# Fitting a minibinder to a HicB-like antitoxin

A site that spans a helix and a group of strands poses a mixed chemical problem. On this bacterial HicB-like antitoxin domain, nonpolar side chains lie among charged ones and exposed backbone groups. Burying the nonpolar surface is generally favorable, but each polar group taken out of water needs a new partner.

Target sequence: MHNEFTAIIEKDGEWFIAHCPEVPGANGQGKTIAECKSSLAEAISLILADRRQDALRGLPEDAIRETVSIS

Starting minibinder, 79 residues: SMSPAATIALFQAKVVQQMRREGKEPILGIIDEDIARKVLVKDPELLEALKKVPFSEKLKEIFERVFRAAEEERRRRLQ

Here is the predicted structure of the unmutated complex.
Amino acid sequence: MHNEFTAIIEKDGEWFIAHCPEVPGANGQGKTIAECKSSLAEAISLILADRRQDALRGLPEDAIRETVSIS
Amino acid sequence: SMSPAATIALFQAKVVQQMRREGKEPILGIIDEDIARKVLVKDPELLEALKKVPFSEKLKEIFERVFRAAEEERRRRLQ
Repeated sequence: MHNEFTAIIEKDGEWFIAHCPEVPGANGQGKTIAECKSSLAEAISLILADRRQDALRGLPEDAIRETVSIS
Repeated sequence: SMSPAATIALFQAKVVQQMRREGKEPILGIIDEDIARKVLVKDPELLEALKKVPFSEKLKEIFERVFRAAEEERRRRLQ
């Protein structure tokens, strides 16, 4: 899941609200679907960044850190 | 100055982080009001920024409760 996430969008009056099933706790809102998706994307980005930072905390100094891409 | 969307995103990231510290899992579509209160007690600048955010009707009621609880707790700590 590099660049694409699922947005589940509902209408709340004149607002759109959204959540991402792949990233629990990420929510968005907006007066348009485009704004709502942008709001959700910012939440996803920060939540995943924090998760990565937490996962790297406390690792041994001699641990090897590499990356794996999923195509 | 942060946009409303950026303010909400920062808040949600802090809530998820706090939930992880307490061994809780987020529930889709539900704001953990106790965790939200704890986050805002620790970050009064974020609290004030969120008060300026226009929320959907469903979220407005939740945030008003959370703001009130956070402000009350901060007041008790200053006594």

All structures and binding effects described here were computed, and none was measured. Each round edited the binder and was compared with the baseline, meaning the best design up to that point.

## The rim of the interface

The first round changed K to R at position 58, and computed binding stayed about the same. In the binder's fourth helix, K58 had rested against target D12 and made a backbone hydrogen bond to it. Arginine kept the bond and exchanged the packing for a salt bridge with target E10. Exposed ion pairs compete with water, which may explain the even trade. The baseline kept lysine.

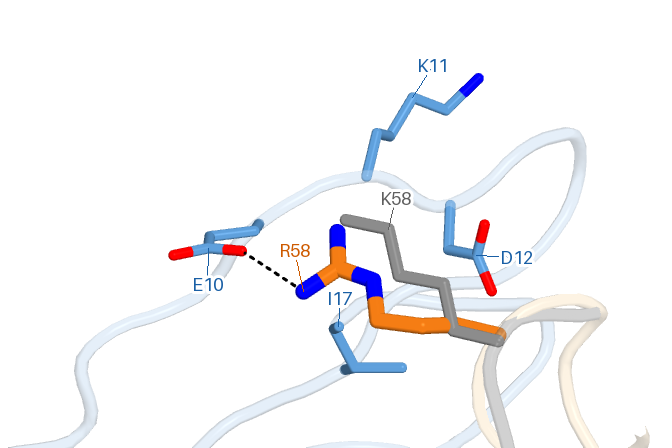
K to R at position 58, with the old side chain in gray, the new one in orange and target E10, K11, D12 and I17 in blue. Throughout, dashed lines are the polar contacts of just the one model drawn; the text follows the consensus of the predictions, so the two can differ.

L to R at position 10 was expected neither to help nor to hurt. Both side chains only grazed target L46 from the first helix, so their different chemistry probably mattered little. Leucine stayed.

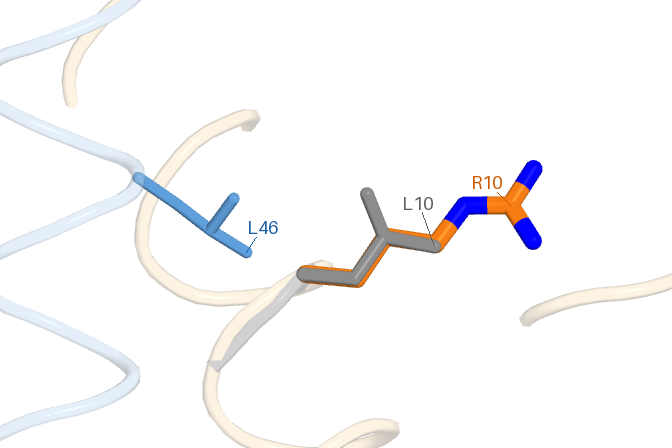
L to R at position 10, beside target L46.

With I to T at position 30, the design was predicted to bind better and became the baseline. This loop residue went from having no steady target contact to just brushing target N27. Elsewhere, binder A9 gained packing against target L46, and binder R20 was no longer close to the like charge of target R51. The benefit may have been indirect, since threonine's own contact did not explain it.

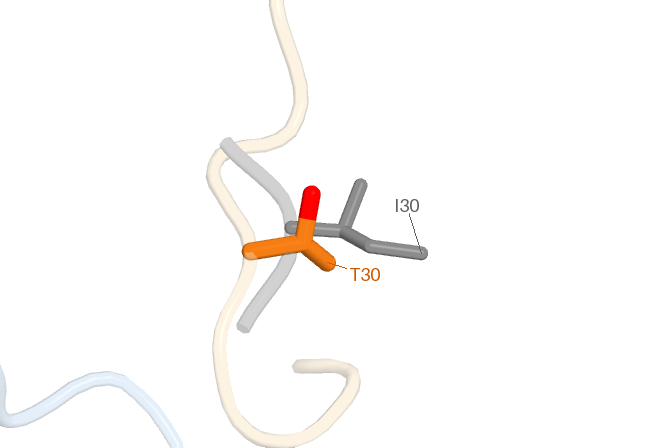
I to T at position 30, with no target residue near enough to be drawn.

## The first helix and the loop facing the strands

Computed binding went down with Q to T at position 12, so glutamine was retained. From the first helix, Q12 had packed against target N27 and hydrogen-bonded to its backbone. Threonine touched target A26 and A43 instead, and was probably too short to make that bond. Binder A9 also lost target L46, and binder R20 again lay near target R51.

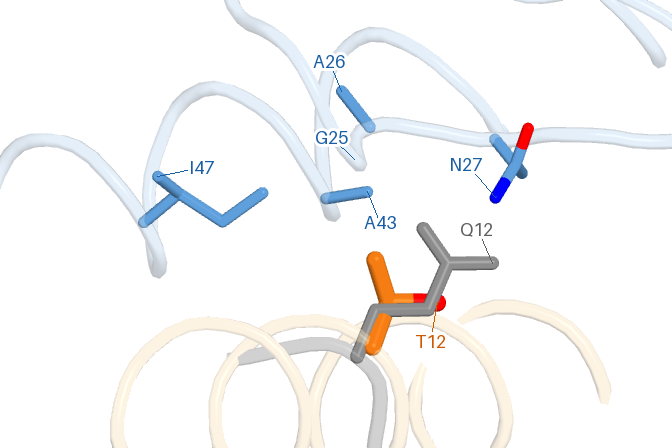
Q to T at position 12, among target G25, A26, N27, A43 and I47.

S to Y at position 56 was level with the baseline by the score and was not kept. In the loop before the fourth helix, serine had hydrogen-bonded to target D12 and packed against D12 and W15. Tyrosine lay against target W15, I17 and Q29, preserving a backbone hydrogen bond to Q29. Its broader packing may have been offset by losses, as binder E57 and K58 gave up their backbone bonds to target D12 and binder L28 left target P24.

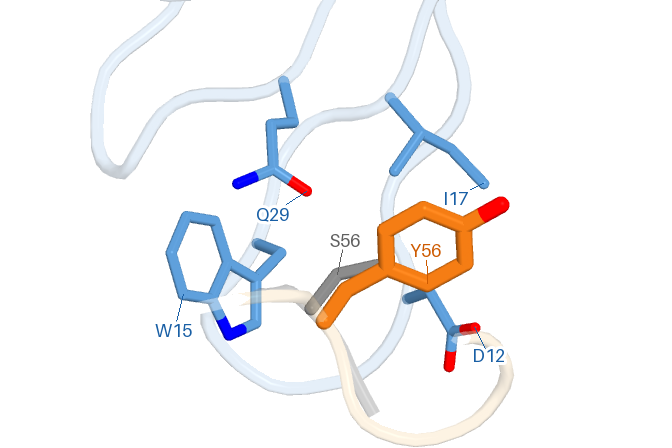
S to Y at position 56, with target D12, W15, I17 and Q29.

The next round, A to I at position 6, left computed binding about where it was. The larger side chain still only skimmed target E42 from the first helix. New packing of binder L10 on target L46 and binder K58 on target D12 brought no evident benefit.

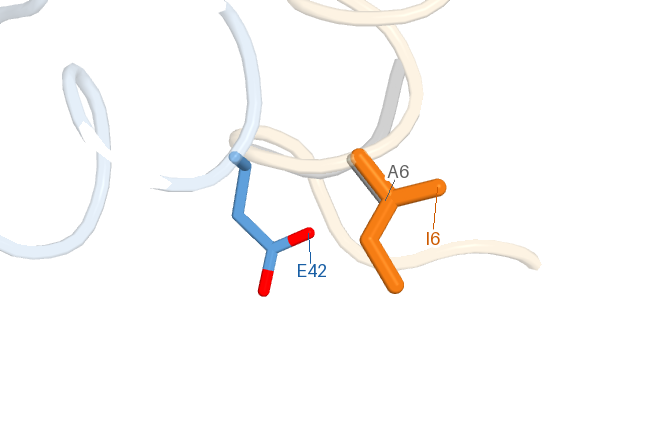
A to I at position 6, near target E42.

A to G at position 6 was also predicted to be neutral. Glycine made a backbone hydrogen bond to target E42, though its flexibility generally destabilizes helices. Side-chain size seemed unimportant here, and alanine remained.

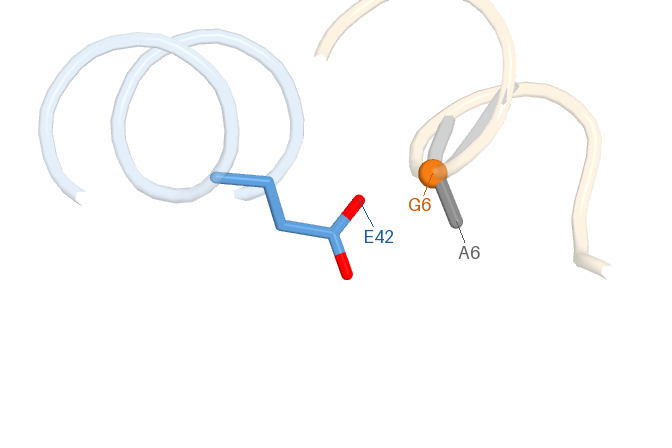
A to G at position 6, near target E42.

After S to N at position 56, the design was predicted to bind about as well as the baseline, which stood. Asparagine replaced serine's contacts to target D12 with packing on target I17 and a further hydrogen bond to target Q29. It kept both the W15 contact and the backbone bond to Q29. Binder K58 gained packing on target D12, while binder E57 lost its bond there and binder L28 lost target P24.

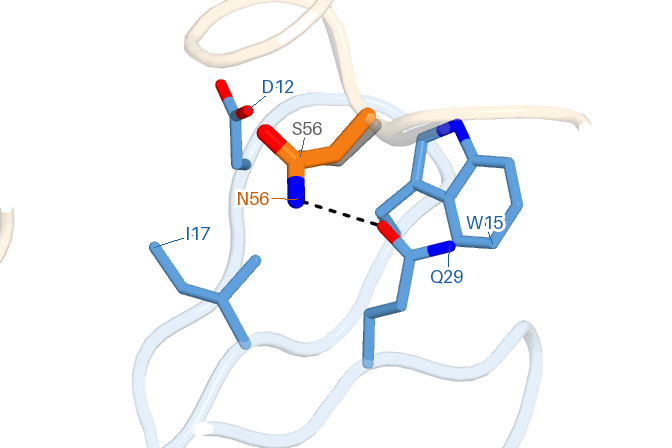
S to N at position 56, with target D12, W15, I17 and Q29.

S to I at position 56 sent computed binding sharply down and was discarded. Isoleucine packed against target W15 and I17, as tyrosine and asparagine had, but it alone lost the backbone hydrogen bond to target Q29. Branching close to the backbone may have prevented the loop from taking the shape that bond needs. Distant contacts shifted too: binder A5, A9 and L28 lost target S39, L46 and P24, respectively, and binder R20 pressed against the like-charged target R51.

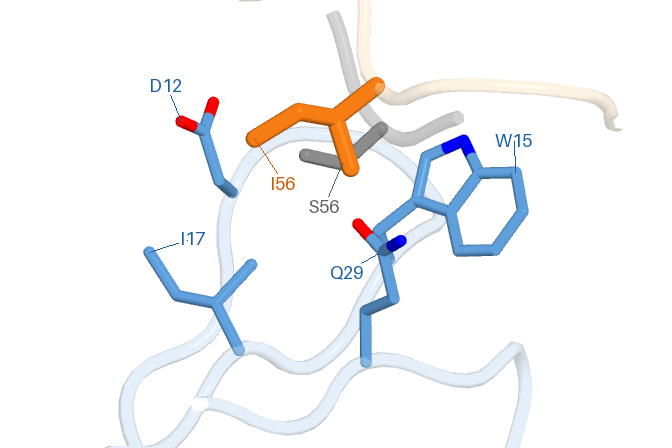
S to I at position 56, with target D12, W15, I17 and Q29.

## The target's loop and helix

L to I at position 28 made no appreciable difference by the score. In this binder loop, leucine had touched target H19, P21 and P24, whereas its isomer reached only H19 and P24. The P21 contact appeared dispensable, and the baseline was unchanged.

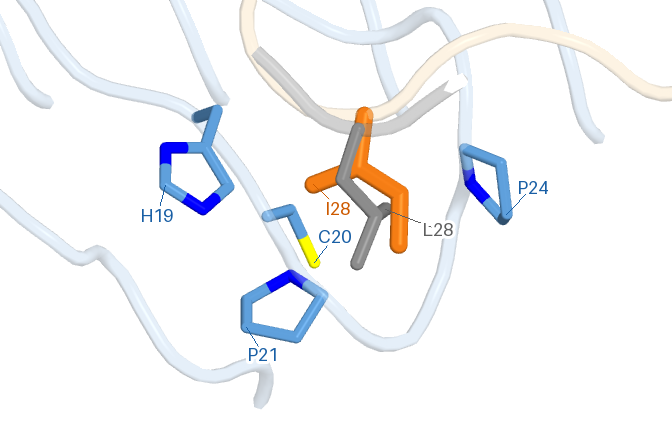
L to I at position 28, beside target H19, C20, P21 and P24.

Computed binding held steady with S to Y at position 3, which was not carried forward. Near the start of the binder chain, the aromatic ring made only the same glancing contact with target E42 as serine had.

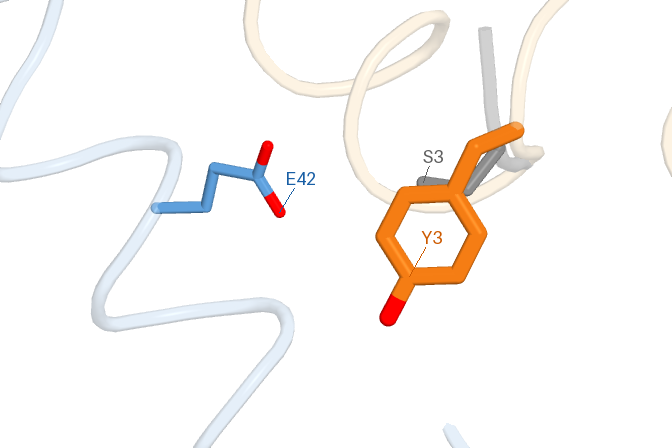
S to Y at position 3, near target E42.

A to L at position 13 was expected to help, and it entered the baseline. Alanine had packed against L46 and I47 of the target helix. Leucine covered target L46 and D50, a turn apart, suggesting that a longer nonpolar side chain filled the space between the two helices better. Binder K58 also gained packing on target D12, although binder A9 lost target L46 and binder V16 lost target G25.

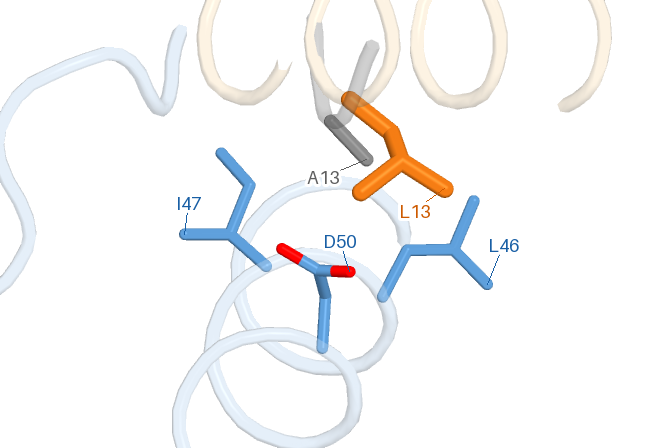
A to L at position 13, facing target L46, I47 and D50.

## The target's strands and the binder's tip

On this new baseline, S to N at position 56 again left computed binding essentially unchanged. Asparagine once more traded target D12 for target I17 and an added hydrogen bond to Q29, with the backbone bond intact. This time binder L28 lost target P21 and binder L59 lost target Q29. Serine stayed.

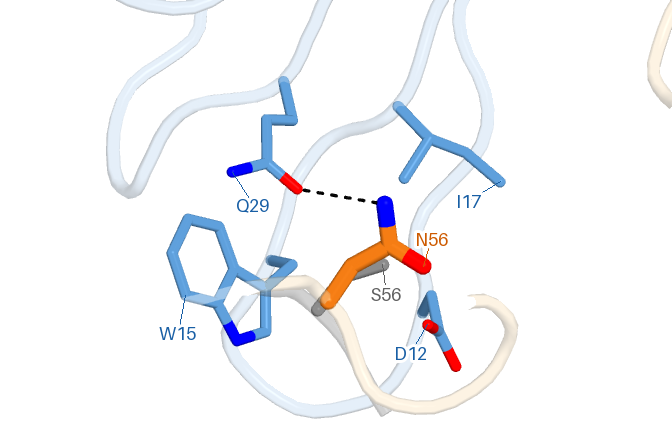
S to N at position 56, shown with target D12, W15, I17 and Q29.

S to A at position 3 was comparable to the baseline by the score and was set aside. Removing the hydroxyl ended the faint contact with target E42. Together with the tyrosine result, this suggested that the position contributed little.

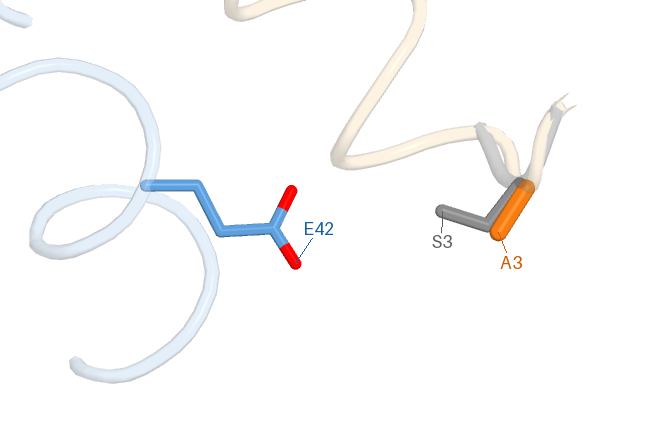
S to A at position 3, with target E42.

One round combined P to W at position 54 with E to Y at position 57, and the design was predicted to bind about equally well. In the loop, tryptophan reproduced proline's packing on target W15 and its backbone bond to target Q29. In the fourth helix, tyrosine kept the backbone bond to target D12, spread over target D12, G13, E14 and W15, and hydrogen-bonded to E14. Binder S56 meanwhile gave up target D12 and gained a hydrogen bond to target Q29. The extra contacts brought no net predicted gain, and neither edit was kept.

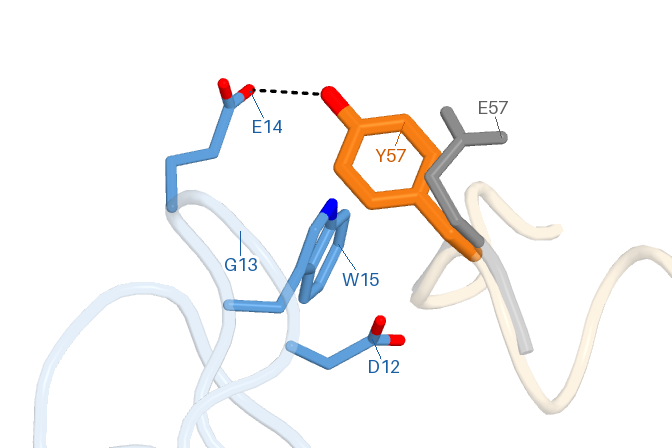
E to Y at position 57, against target D12, G13, E14 and W15.

## The target's central loop and adjoining strand

Pairing I to F at position 8 with L to P at position 28 gave a design superior by the score, and both edits joined the baseline. In the first helix, isoleucine had touched only target Q29, while phenylalanine lay along N27, G28 and Q29. A flat ring can approach the backbone closely where glycine leaves it uncovered. Proline kept only target P24 of leucine's partners, but may have stiffened its loop. Binder Q12 added a hydrogen bond to target N27, and binder F55 gained packing on target Q29. Neither edit was tried alone, so the credit could not be divided.

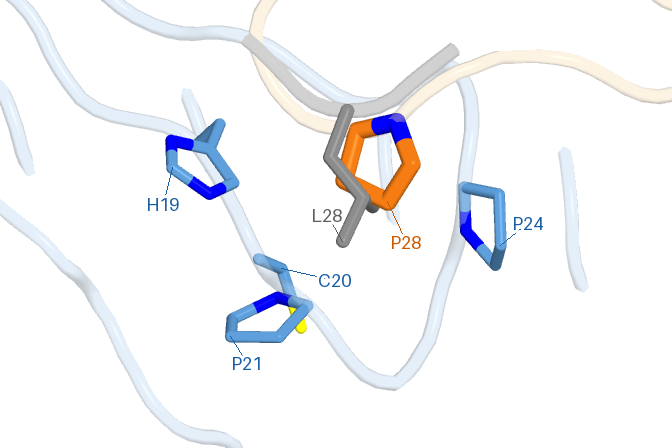
L to P at position 28, beside target H19, C20, P21 and P24.

V to S at position 16 had little effect on computed binding, and valine was retained. Valine had packed against target I47 from the first helix, whereas serine scarcely reached it, and binder P26 lost target G25. The contacts did not explain why these losses were tolerated.

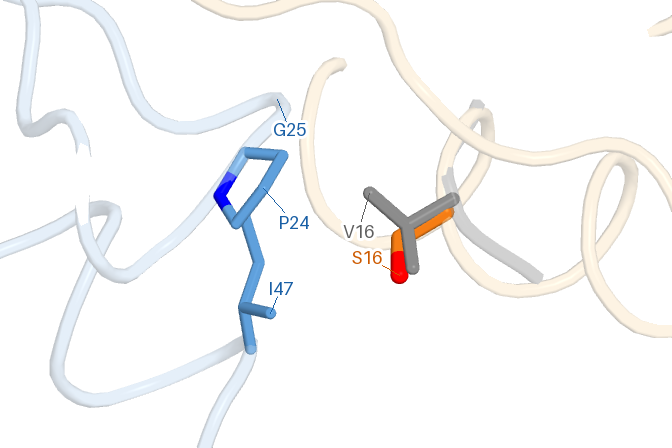
V to S at position 16, with target P24, G25 and I47.

## The interface as a whole

The best design carried I to F at position 8, A to L at position 13, L to P at position 28 and I to T at position 30. It was predicted to bind far better than the start, with a confidently modelled interface.

Final sequence: SMSPAATFALFQLKVVQQMRREGKEPIPGTIDEDIARKVLVKDPELLEALKKVPFSEKLKEIFERVFRAAEEERRRRLQ

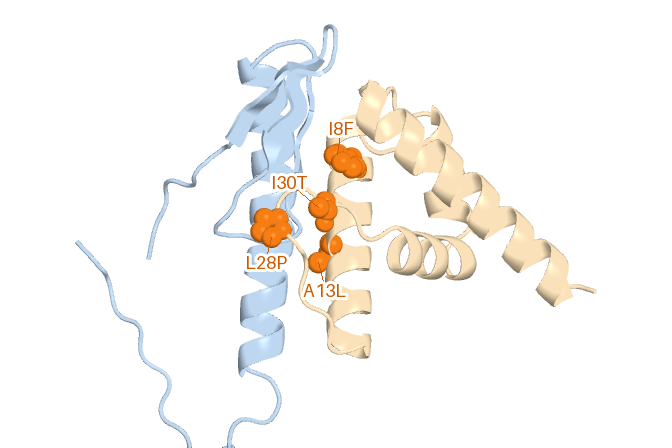
The final complex, with the target in pale blue, the binder in pale orange and the side chains that differ from the start as orange spheres.

Along the binder's first helix, the predictions favored leucine over alanine at position 13, against target L46 and D50, and a polar side chain at position 12 long enough to bond to the backbone of target N27. An aromatic ring at position 8 was favored in combination with proline at position 28, and threonine was preferred to isoleucine at loop position 30. In the final model, binder A9 sat against target E42 and A43, binder Q17 hydrogen-bonded to target D50, and binder R20 formed salt bridges with target D50 and D54, though no edit tested these positions.

At the strands, binder residues 54 to 59 engaged target E10, D12, W15 and Q29, partly through backbone hydrogen bonds. Here the predictions favored a residue at position 56 that preserved the backbone bond to target Q29, as serine, asparagine and tyrosine did. They argued against isoleucine at position 56 and threonine at position 12, and gave no reward for extra bulk at the peripheral positions 3 and 6.